Point mutations in a minibinder against ClpS

The target was the bacterial ATP-dependent Clp protease adapter protein ClpS.

Target sequence: MVNQESAVAEPGEATTVKSKPKNDPKRKKQPRYNVILWNDDDHTYDYVILMMRDLFGLALEAGFKIAETVDRTGKAICLTTTREHAELKRDQIHAYGRDALMARSKGSMSATIEPVE

Starting binder sequence: QSKNFTPEERLERVAQIREEHSELTRALFEEVKNADRPVTKKELREAAKKLFDEYGVDIRTLDQTSFDYMAFLVSREANEERAQ

Every structure and outcome below reflects how a prediction model saw the interface, and none was measured in a lab.

Under p.Arg45Lys, predicted binding to the target was worse. Arg45, in the binder's third helix, had formed a salt bridge with target Asp71, whereas lysine lay against target Tyr45. The charge was unchanged, so arginine's reach or its broad guanidinium group probably mattered. The starting design remained the reference, the best design so far and the parent of the next mutant.

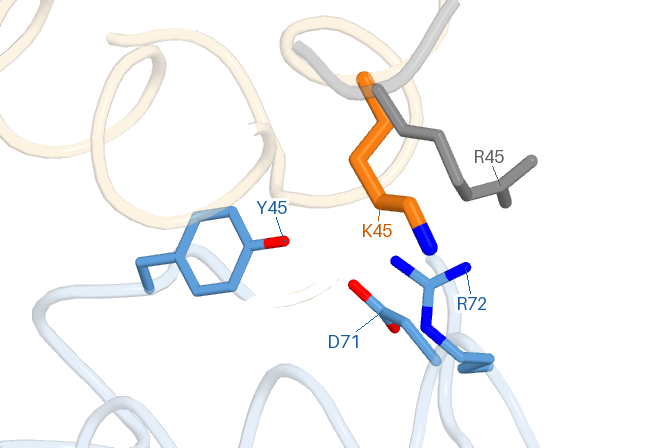
Binder p.Arg45Lys, with the old side chain in gray, the new one in orange, and target Tyr45, Asp71 and Arg72 in blue. Here and below, any dashes link polar atoms that lie close in one sampled model; the text counts only contacts that most of the models share.

When p.Thr40Lys was introduced into the reference, predicted binding declined. The binder's loop residue Thr40 had rested against target Asp41 and Asp42. Lysine gave up Asp41 but made a salt bridge with Asp42 and reached target Met102. Those apparent gains did not explain the decline, and threonine stayed.

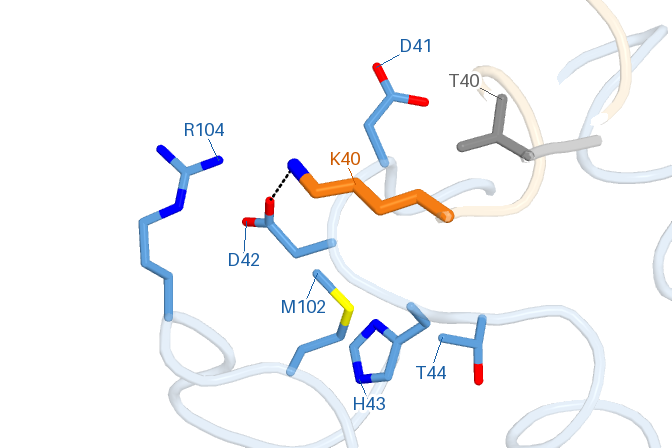
Binder p.Thr40Lys with target Asp41, Asp42, His43, Thr44, Met102 and Arg104.

The p.Leu44Val mutation was worth a look because it greatly impaired modelled binding. Leu44, in the binder's third helix, had leaned on target Tyr45, and the mutant could not be placed reliably on the target. Valine is shorter and less comfortable in a helix, and either property could have been responsible.

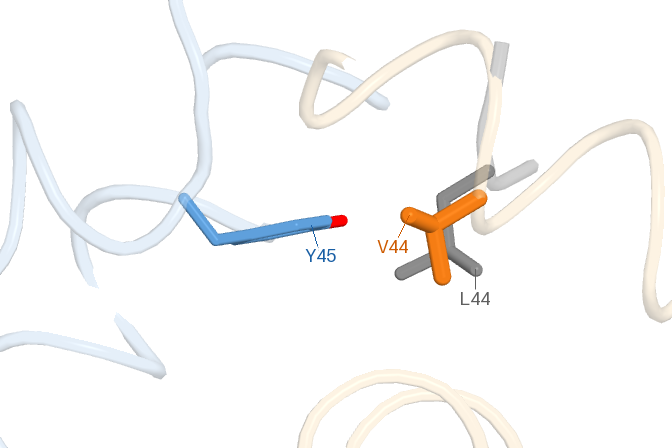
Binder p.Leu44Val laid onto the earlier design's pose, with target Tyr45.

The p.Lys42Glu mutant was compared with the reference, and its predicted binding was judged far worse. Lys42, also in the binder's third helix, had only grazed target Asp41 and Asp71, yet glutamate left the complex without a dependable arrangement. Repulsion from those two aspartates was a plausible cause.

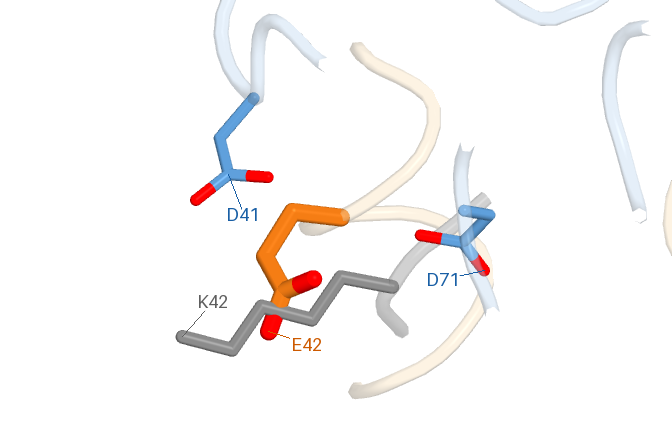
Binder p.Lys42Glu with target Asp41 and Asp71.

The effect of p.Asp68His on computed binding was favorable. Asp68, in the binder's fourth helix, had pressed its negative charge against target Glu68. Histidine only brushed Glu68 and target Phe64, while binder Thr40 picked up a contact with target Met102. Relief of repulsion seemed the likeliest benefit, and this mutant became the reference.

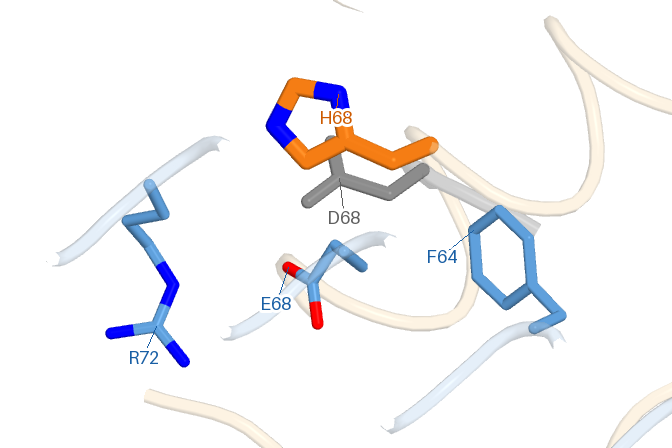
Binder p.Asp68His with target Phe64, Glu68 and Arg72.

Under p.Phe72Tyr, predicted binding was better. Phe72, in the binder's fourth helix, had sat on a hydrophobic patch made of target Tyr45, Ile49, Leu60 and Phe64. Tyrosine kept those contacts and added a hydrogen bond to target Asp46, so its hydroxyl apparently suited the polar rim of the patch. Binder His68 also gained a hydrogen bond to target Glu68, and binder Tyr69 reached target Leu60. The mutation was carried forward.

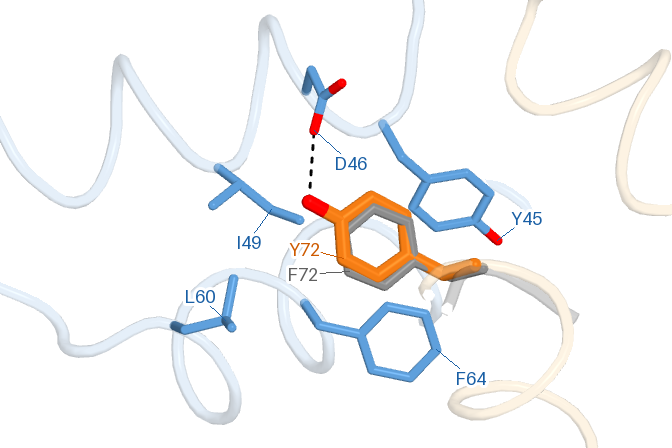
Binder p.Phe72Tyr with target Tyr45, Asp46, Ile49, Leu60 and Phe64.

When p.Leu44Phe was introduced, modelled binding declined sharply. Phenylalanine still touched target Tyr45, but binder Lys42 lost the salt bridge it had by then formed with target Asp41, and binder Tyr72 came away from target Leu60. The larger ring may have nudged the binder out of position. Together with the valine result, this suggested a narrow size preference, and leucine stayed.

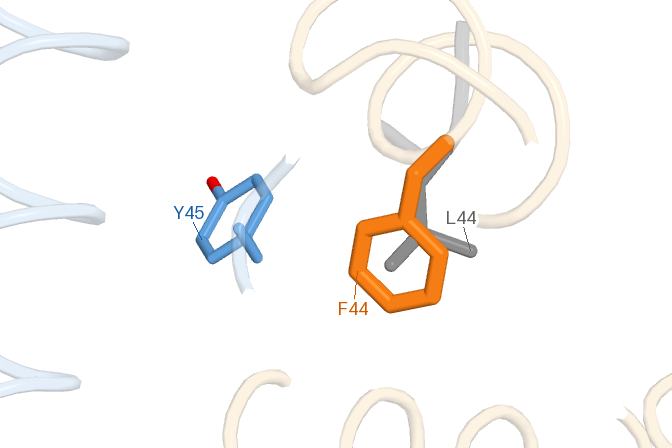
Binder p.Leu44Phe with target Tyr45.

The p.Tyr69Met mutation impaired predicted binding. In the binder's fourth helix, methionine met target Leu60, Glu61 and Phe64 just as tyrosine had, although binder Tyr72 lost its contact with Leu60. A flexible chain perhaps supported this surface less well than a rigid ring.

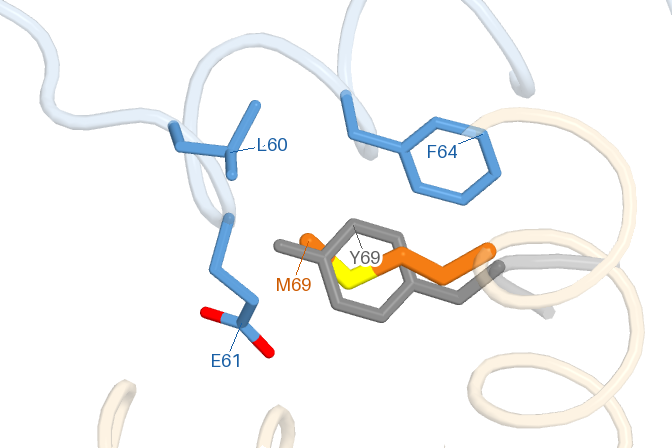
Binder p.Tyr69Met with target Leu60, Glu61 and Phe64.

The p.Arg45Lys mutation was assessed in the updated reference, and predicted binding was judged worse. Arginine's packing and salt bridge with target Asp71 gave way to glancing contacts with target Glu68, Asp71 and Arg72. Binder His68 also lost its hydrogen bond to Glu68. In neither background did lysine reproduce the bridge.

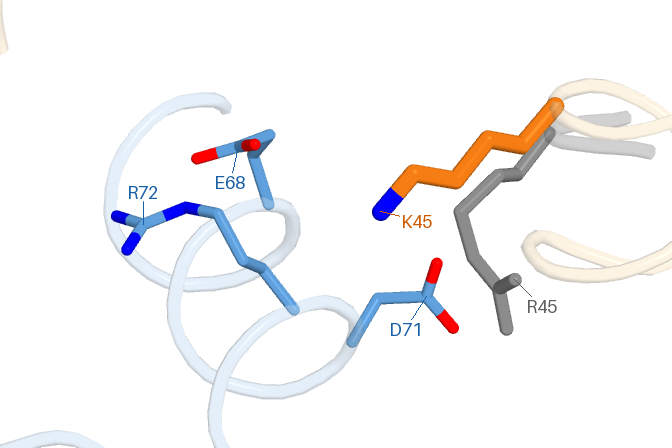
Binder p.Arg45Lys with target Glu68, Asp71 and Arg72.

The effect of p.Lys41Met on computed binding was favorable. Lys41, in the binder's third helix, had hydrogen-bonded to target Asn39 and the backbone of target Asp40. Methionine gave up those bonds but kept the backbone-to-backbone bond with target His43 and the contacts with target Thr44, Tyr45 and Asp71. It also reached target Val48 and Ala67, suggesting that a nonpolar tip suited this site better than a charge, which is costly to bury. Elsewhere, binder Thr40 met target His43, and binder Thr65 gained packing and a hydrogen bond with target Glu68. This mutant became the reference.

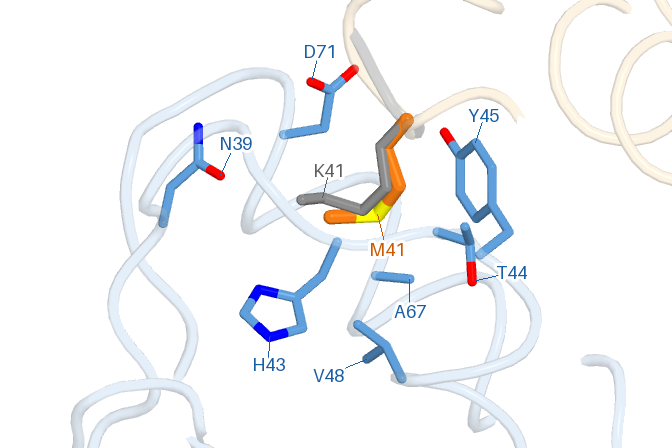
Binder p.Lys41Met with target Asn39, His43, Thr44, Tyr45, Val48, Ala67 and Asp71.

Under p.Lys42His, predicted binding was far worse. Lysine had lain against target Asp41 and formed a salt bridge with it, while histidine merely skimmed target Asp71. Binder His68 also lost its hold on target Glu68. Histidine is shorter and mostly neutral, so this result, like the glutamate one, pointed to a need for a long, positive side chain.

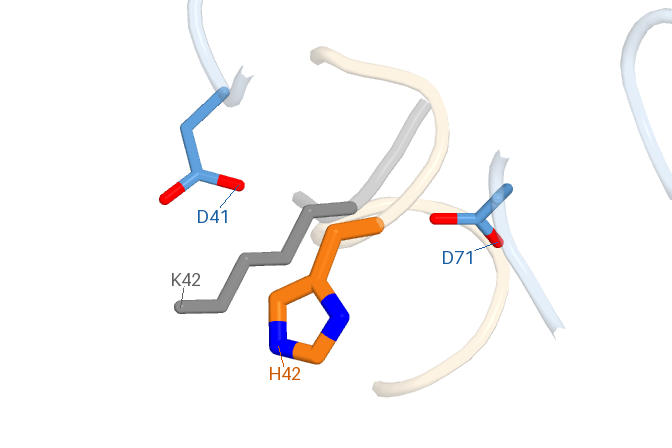
Binder p.Lys42His with target Asp41 and Asp71.

When p.Pro7Ile was introduced, modelled binding declined. Pro7, in the binder's first helix, had scarcely reached target Glu61, and isoleucine made similarly faint contact with target Leu60. Binder Thr65 lost its hydrogen bond to target Glu68, and binder Tyr72 parted from Leu60. The contacts at the mutated site offered no clear explanation.

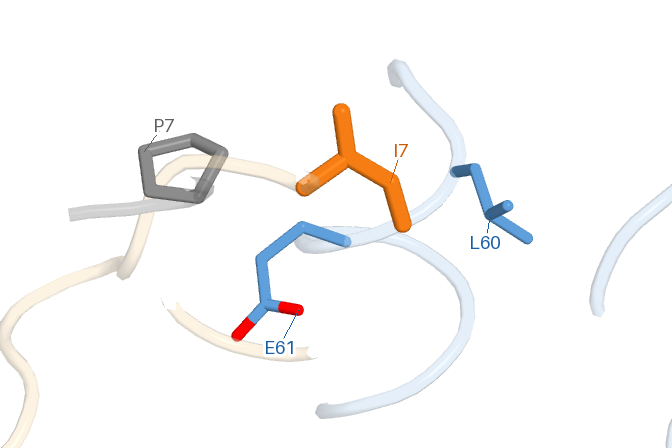
Binder p.Pro7Ile with target Leu60 and Glu61.

The p.Met41Leu mutation deserved a look because it severely impaired predicted binding. Leucine retained target Thr44, Tyr45, Ala67 and Asp71 as neighbors but lost Val48 and the backbone bond with His43. Binder Thr40 also came away from target Asp42 and His43, and binder Lys42 stopped packing against target Asp41. The branched side chain probably could not extend as deeply as methionine, which may have unseated the adjoining residues.

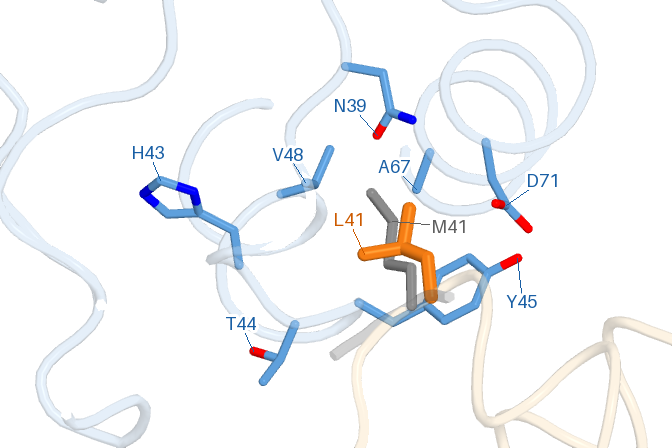
Binder p.Met41Leu with target Asn39, His43, Thr44, Tyr45, Val48, Ala67 and Asp71.

The p.Gln64His mutant was set against the reference, and its predicted binding was judged about equivalent. Gln64, in the binder's fourth helix, had made only marginal contact with target Glu68 and Arg72. Histidine formed a hydrogen bond to Glu68, but binder Thr65 and His68 lost theirs, so the gain and losses may have cancelled. Glutamine was kept.

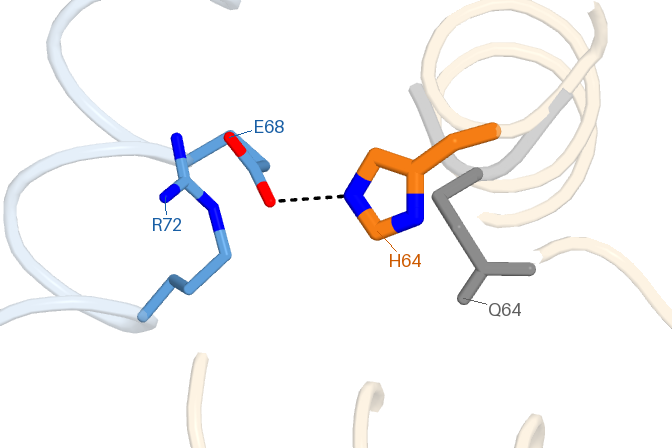
Binder p.Gln64His with target Glu68 and Arg72.

The effect of p.Gln64Arg on computed binding was roughly neutral. Arginine lay against target Arg72 despite their like charges, and binder Thr65 and His68 again lost their hydrogen bonds to target Glu68. The lack of a clear penalty suggested that those bonds contributed little, or that the new packing made up for them. The reference was unchanged.

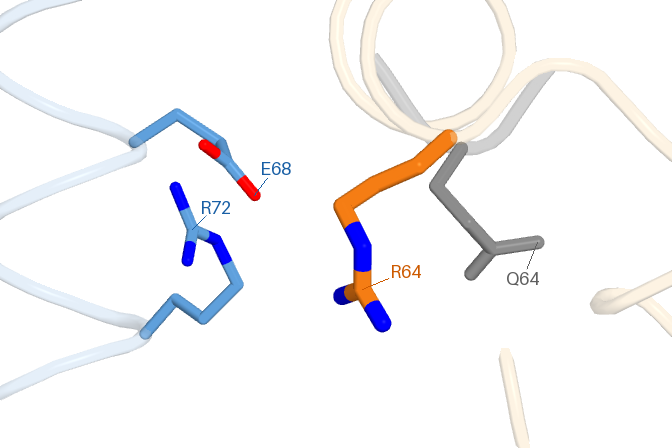
Binder p.Gln64Arg with target Glu68 and Arg72.

Under p.Tyr69Val, predicted binding was far worse. In this reference, binder Tyr69 had rested on target Phe64, and with valine no trustworthy binding geometry emerged. Like methionine, valine removed the aromatic ring, and its short, branched shape may have added to the cost.

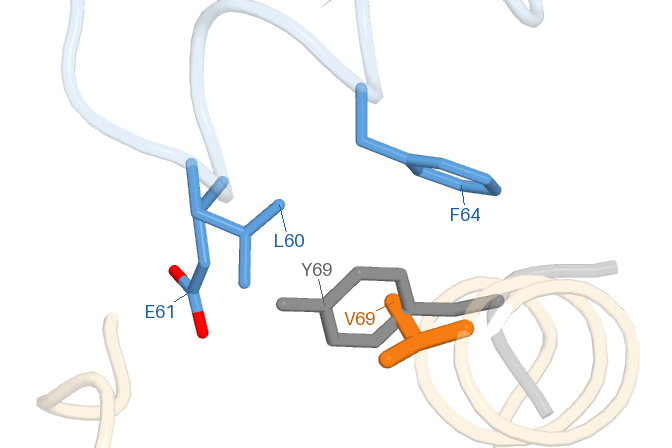
Binder p.Tyr69Val with target Leu60, Glu61 and Phe64.

The best design overall carried p.Lys41Met, p.Asp68His and p.Phe72Tyr. It was predicted to bind far better than the start, and its interface was modelled with confidence.

Final binder sequence: QSKNFTPEERLERVAQIREEHSELTRALFEEVKNADRPVTMKELREAAKKLFDEYGVDIRTLDQTSFHYMAYLVSREANEERAQ

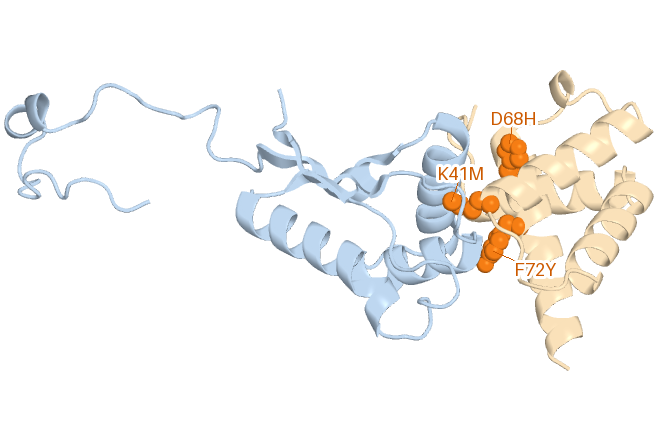
The whole final complex, with the target in pale blue, the binder in pale orange, and the side chains that differ from the start as orange spheres.

On the binder's third helix, the predictions favored a long, unbranched, nonpolar Met41 reaching target Val48 and Ala67, with its backbone bonded to target His43. They favored a medium-sized Leu44 against target Tyr45, and positive Lys42 and Arg45 paired with target Asp41 and Asp71, respectively. On the fourth helix, they favored aromatic Tyr69 and Tyr72 over the patch around target Phe64, with Tyr72 also bonding to target Asp46. Facing target Glu68, the mostly neutral His68 was preferred to an acid, while binder position 64 tolerated both replacements tried.

The predictions argued against acids at binder positions 42 and 68, histidine at 42, leucine at 41, a smaller or bulkier residue at 44, lysine at 45 and removal of the ring at 69. They also preferred the binder's Thr40 to lysine and its Pro7 to isoleucine, for reasons the contacts left unclear.